Target, endoribonuclease YbeY from Alphaproteobacteria: MIDIEVEDPAWTAALPDAEALVRAAAKAALASEGAGGEGVTLLLADDAAVRELNARFRGKDSATNVLSFPAPPNPERHLGDVALACGVCAREAAEQGKPLAHHLQHLVVHGVLHLLGYDHMREDEAEAMEGLERDILAGLGVPDPYAVSEGEHD

Starting minibinder: SEEYERQVKELLEELKQYIAEADDPEIKAEFEKIYNEVLSRFENGEYVRLFLYYAKFMKVLRKWRAQ

This is the structural model for those sequences.
Amino acid sequence: MIDIEVEDPAWTAALPDAEALVRAAAKAALASEGAGGEGVTLLLADDAAVRELNARFRGKDSATNVLSFPAPPNPERHLGDVALACGVCAREAAEQGKPLAHHLQHLVVHGVLHLLGYDHMREDEAEAMEGLERDILAGLGVPDPYAVSEGEHD
Amino acid sequence: SEEYERQVKELLEELKQYIAEADDPEIKAEFEKIYNEVLSRFENGEYVRLFLYYAKFMKVLRKWRAQ
């Protein structure tokens, strides 16, 4: 089950279809990995909330765009939580000259892949994860976020 | 895992402290609601949605501090 919580109404003010966009991206990422029966929680939050989560769960007092927390095995088959910072994401989309909708779906796919155990700490891991993100996003009609080699993500 | 359980137990203890400290009955009730939901899910072996409940907790705390 894909649970979406709009904690910051700025998300739907900017993107009236934000919940549908998030659901489609999360579903595509899960399906691509044979995990269509698993659950995930997506929190569409403000920057302050995500900063507090980053400090609490990662020990980093800094802004970030997307954060993932994997769940332990549980009877609900829930993979964990993903949180997205509205202001950070909107600024990144504007700076990169892309629609916020496309950036949102990229970051949802990115966050869900982290819950599925993908990482980007090594170059070979990053290439594999980026390749998978491109393939999933292509199915959603989202352009390759790495086409200009500027796609660094947490 | 151990980190998940640690985080759930810490959240419950923090909520208990703020429930005891809050003088505003509406604020106290908001903390109590979060506490009861987290405790119920944890005791039933259900996944506690840690990001969701921490966000709810922080929102109540900011509301209280702004008074």

All structures and substitution effects were computed predictions, not measurements.

## Trial 1: R62Y

Binder Arg62, in helix 3, formed a salt bridge with target Glu52. Computed binding with R62Y was about the same, and the starting design remained the template. Tyr62 hydrogen-bonded to Glu52, perhaps compensating for the lost charge pair.

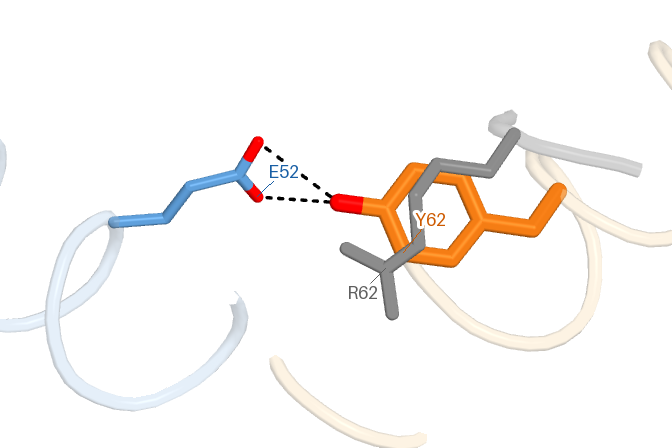
R62Y beside target Glu52, with the old side chain gray, the new one orange and the target blue. Each close-up shows one of several predicted models, with close polar atoms joined by dashes; the text follows the consensus of the predictions, so the two can differ.

## Trial 2: F51Y

Binder Phe51, in helix 3, lay against target Leu53, Phe57, Leu67 to Phe69 and Asp81 to Ala83, with a backbone hydrogen bond to Asp81. F51Y was predicted to make the binder more potent and entered the template. Tyr51 kept only the packing with Leu53, Phe57, Phe69 and Asp81. Elsewhere some contacts lapsed, while binder Lys56 and Arg62 gained salt bridges to target Glu7 and Asp46, respectively, so the benefit may have come from a shifted fit.

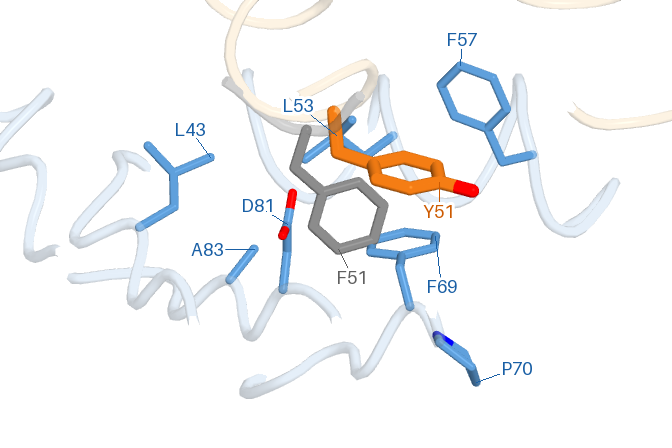
F51Y among target Leu53, Phe57, Phe69 and Asp81.

## Trial 3: Y47H and Y54F

Binder loop residue Tyr47 touched target Ala71, Glu76, His78 and Asp81; Tyr54, in helix 3, rested on target Glu52, Leu53, Arg56 and Phe57. Together the substitutions improved modelled affinity, and both were kept. His47 retained only His78 packing and a backbone hydrogen bond to Glu76, while Phe54 kept the same neighbours. These contacts did not explain the gain.

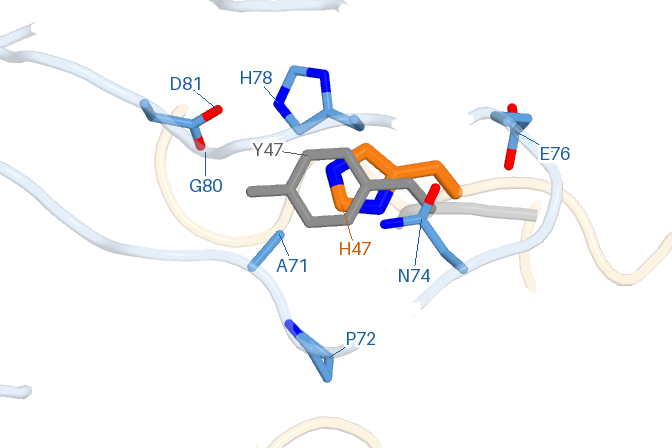
Y47H near target Ala71, Glu76, His78 and Asp81.

## Trial 4: R49S and Y51P

Binder loop residue Arg49 paired with target Asp3, and Tyr51 met target Leu53, Phe57, Phe69 and Asp81. Computed binding was far weaker, and the template stood. Ser49 hydrogen-bonded to Asp81, Pro51 lost Phe57, and binder Gln7 lost its hydrogen bond to target Arg56. Removing either the salt bridge or the aromatic ring could have been responsible.

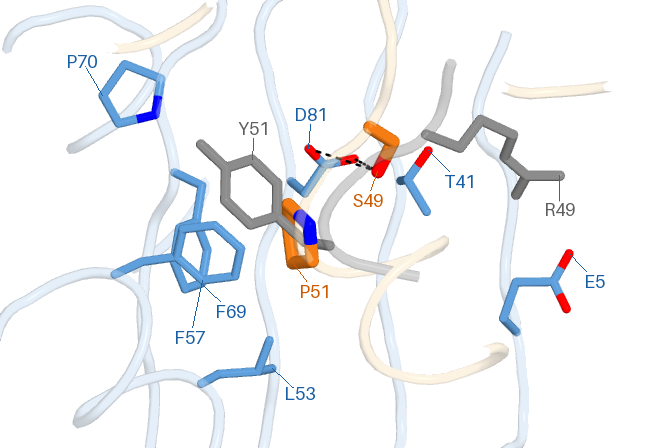
R49S and Y51P with target Leu53, Phe57, Phe69 and Asp81.

## Trial 5: Q7K

Binder Gln7, in helix 1, hydrogen-bonded to target Arg56 and leaned on target Phe57. Q7K was expected to render the binder far less potent and was dropped. The variant could not be placed reliably, but lysine cannot accept a hydrogen bond as glutamine does, and its charge may have repelled Arg56.

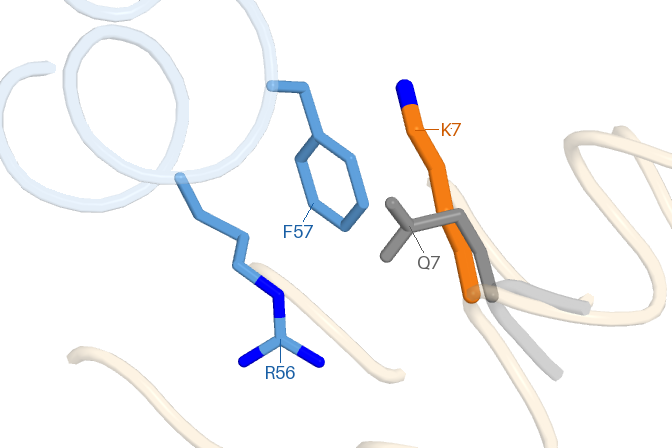
Q7K, overlaid on the template's pose, beside target Arg56 and Phe57.

## Trial 6: F54N

Binder Phe54 covered the target's helical residues Glu52, Leu53, Arg56 and Phe57. F54N severely compromised predicted affinity and was not kept. Asn54 touched Phe57 and hydrogen-bonded to Arg56, which lost its bond to binder Gln7. The small polar side chain probably covered this patch poorly.

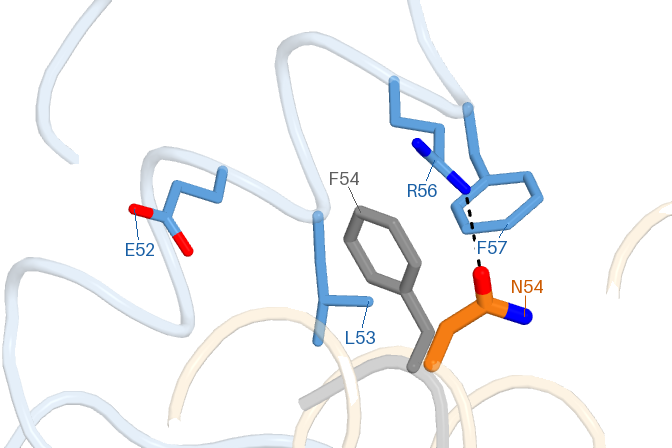
F54N against target Glu52, Leu53, Arg56 and Phe57.

## Trial 7: A55Y and M58N

In binder helix 3, Ala55 grazed target Leu43 and Met58 lay on target Glu52. Far weaker binding was computed for the pair, which was discarded. Asn58 still met Glu52, and Tyr55 reached target Glu7, Leu43, Ala45 and Ala49. However, binder Gln7, Tyr51 and Arg62 all lost interactions, suggesting that the added bulk may have displaced the binder.

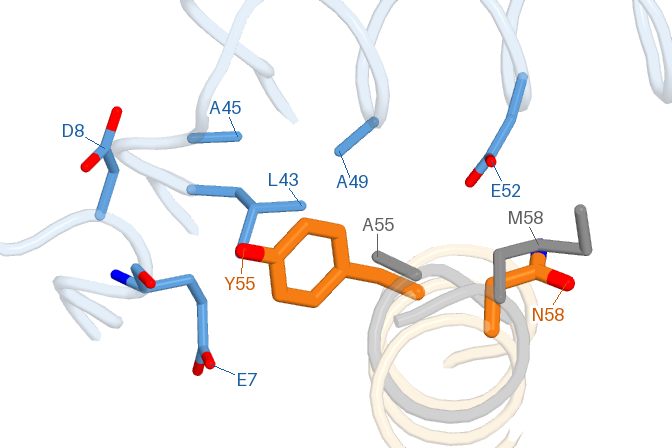
A55Y and M58N near target Glu7, Leu43, Ala45, Ala49 and Glu52.

## Trial 8: Y4R and E10M

In binder helix 1, Tyr4 rested on target Pro72 and Glu10 brushed target Arg56. The substitutions were predicted to lower potency, so the template was unchanged. Arg4 and Met10 made the same contacts as their predecessors, leaving the decline unexplained.

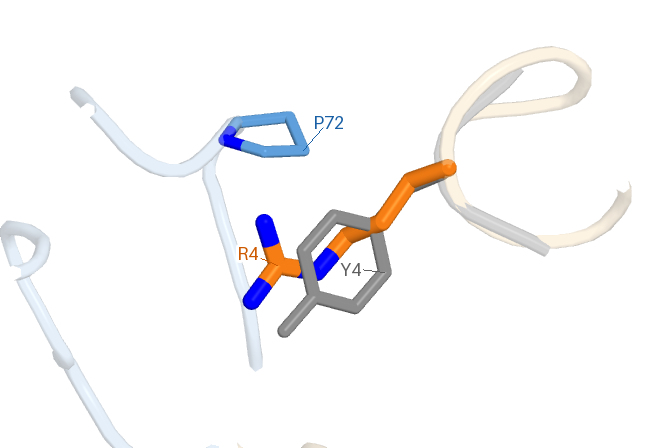
Y4R beside target Pro72.

## Trial 9: F54M

The ring of binder Phe54 spanned target Glu52, Leu53, Arg56 and Phe57. Introducing F54M reduced modelled affinity, and phenylalanine stayed. Met54 lost Glu52, while target Arg56 gained contact with binder Met58 but lost its hydrogen bond to binder Gln7. A flexible hydrophobic chain seemed only a partial substitute for the ring.

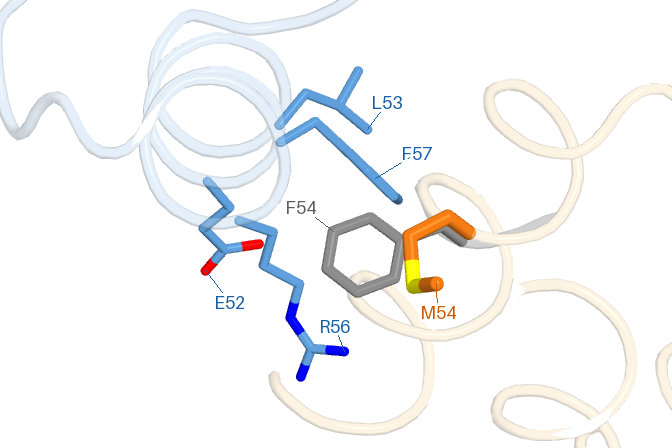
F54M against target Glu52, Leu53, Arg56 and Phe57.

## Trial 10: E46K and K56R

Binder loop residue Glu46 skimmed target Glu76, and Lys56, in helix 3, paired with target Glu7. Computed binding was tighter, and both substitutions joined the template. Lys46 remained marginal, while binder Arg56 packed against Glu7 and formed salt bridges with both it and target Glu5. Arginine's broad charged group may have suited these neighbouring acids, though removing a negative charge near Glu76 could also have helped.

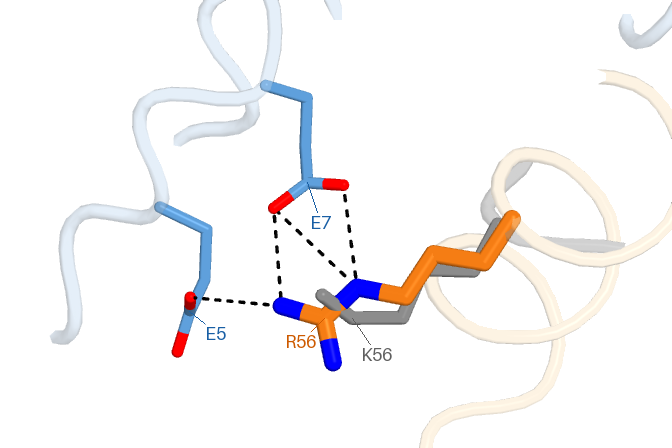
K56R with target Glu5 and Glu7.

## Trial 11: H47T and F54W

Binder His47 contacted target Glu76 and His78, and Phe54 sat on target Glu52, Leu53, Arg56 and Phe57. The pair was predicted to leave the binder far less potent and was set aside. Thr47 added hydrogen bonds to target Asn74 and Glu76, while Trp54 lost Glu52. The larger ring may have fitted poorly, but its effect was not isolated.

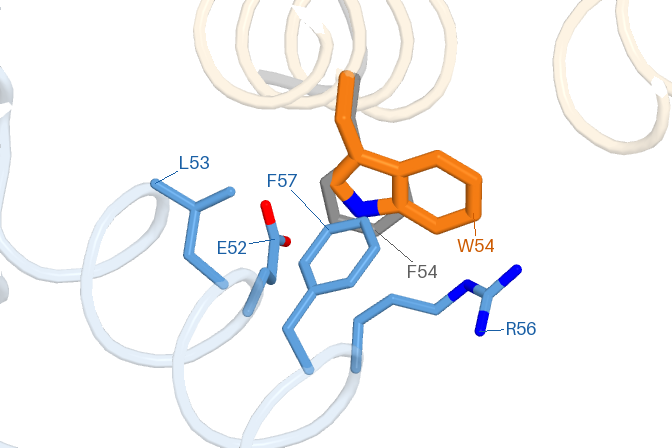
F54W against target Glu52, Leu53, Arg56 and Phe57.

## Trial 12: F54W and K59L

Binder Phe54 occupied that same patch, while Lys59, in helix 3, scarcely reached target Glu7. These substitutions compromised expected affinity, and neither was kept. Leu59 stayed peripheral, Trp54 again lost target Glu52, and the salt bridge from binder Glu14 to target Arg56 disappeared. This too suggested a poor fit for tryptophan, without proving it.

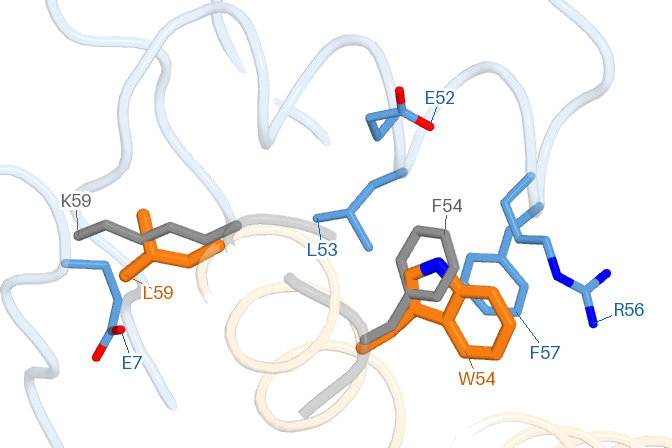
F54W and K59L with target Glu7, Glu52, Leu53, Arg56 and Phe57.

## Trial 13: E14R and L52T

Binder Glu14, in helix 1, paired with target Arg56; Leu52, in helix 3, lay across target Glu5 and Glu7. Binding was computed to be much weaker, and the template was retained. Arg14 put positive charge beside target Arg56, while Thr52 made only glancing contacts. Repulsion and lost packing probably both mattered.

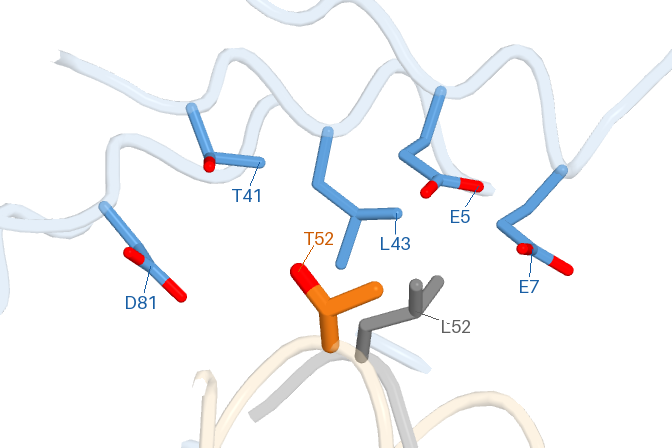
L52T near target Glu5, Glu7, Thr41 and Asp81.

## Trial 14: Y51F and R62Q

Binder Tyr51 touched target Leu53, Phe57, Phe69 and Asp81, and Arg62 bridged target Asp46 and Glu52. Predicted potency fell sharply, so both substitutions were dropped. Phe51 recovered its original contacts, while Gln62 found no stable partner. The reversion likely undid the gain of trial 2, and the lost salt bridges may have added to the cost.

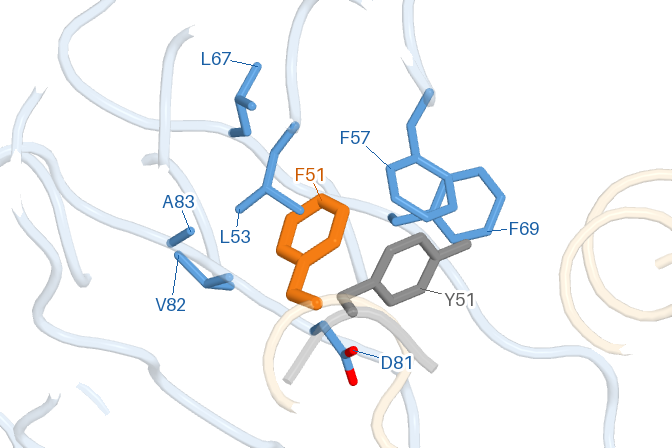
Y51F among target Leu53, Phe57, Leu67, Phe69 and Asp81.

## Trial 15: L52T and R62E

Binder Leu52 covered target Glu5 and Glu7, and Arg62 paired with target Asp46 and Glu52. The substitutions gave lower modelled affinity and were not adopted. Thr52 kept only Glu5, binder Arg56 lost Glu7, and Glu62 sat near the like-charged Asp46. Reduced packing and repulsion were both plausible causes.

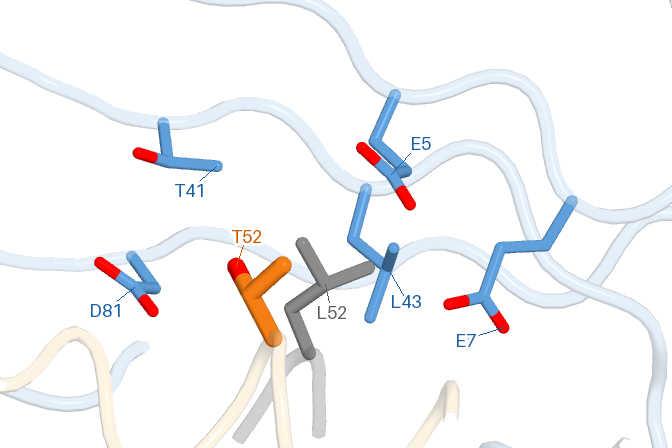
L52T beside target Glu5, Glu7, Thr41 and Leu43.

## Trial 16: H47L and R49Q

In the binder loop, His47 met target Glu76 and His78, and Arg49 bridged target Asp3 and Glu5. Computed binding was weaker, leaving the template in place. Leu47 added packing with target Ala71, Pro72 and Asn74, Gln49 hydrogen-bonded to target Thr41, and binder Arg56 lost target Glu7. The extra packing apparently did not offset the missing salt bridges.

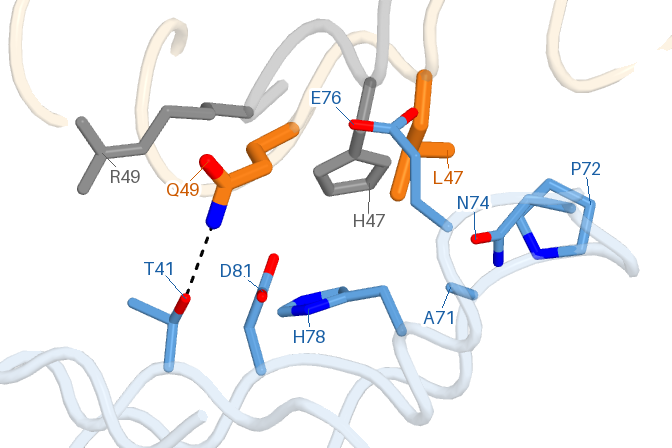
H47L and R49Q with target Thr41, Ala71, Pro72, Asn74, Glu76 and His78.

## Final design

The best design carried E46K, Y47H, F51Y, Y54F and K56R. Its interface was modelled with confidence, and its predicted binding was far better than the starting design's.

Final sequence: SEEYERQVKELLEELKQYIAEADDPEIKAEFEKIYNEVLSRFENGKHVRLYLYFARFMKVLRKWRAQ

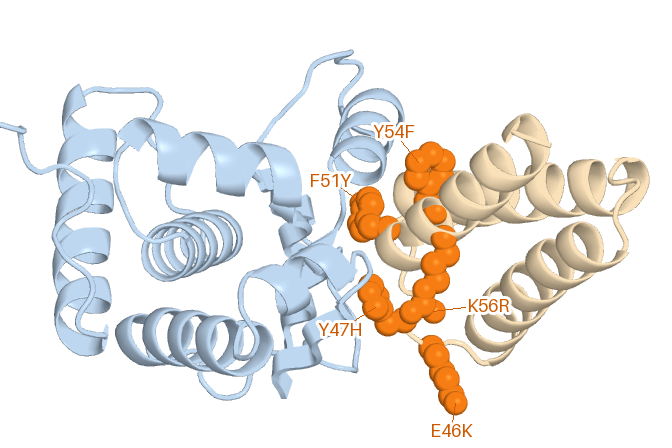
The final complex, with the target pale blue, the binder pale orange and the substituted side chains as orange spheres.

## What the predictions favored

The predictions favored an aromatic centre over target Leu53 and Phe57. Tyrosine was preferred to phenylalanine at binder position 51, and phenylalanine to methionine or asparagine at 54. Alongside, the neutral amide of binder Gln7 and the acid of Glu14 complemented target Arg56.

The target's acidic surface was best matched by arginines: binder position 49 for target Asp3 and Glu5, 56 for Glu5 and Glu7, and 62 for Asp46 and Glu52, although tyrosine served about as well at 62 in the starting design. Binder Lys46, His47, Leu52 and a small Ala55 also belonged to the favored design, but these, like Arg49 and Arg56, were tested only in paired substitutions.

The predictions argued against positive charge near target Arg56 and, less directly, against negative charge near target Asp46, proline at binder position 51, tryptophan at 54 and bulk at 55. They appeared to reward matching shape and charge more than simply adding contacts.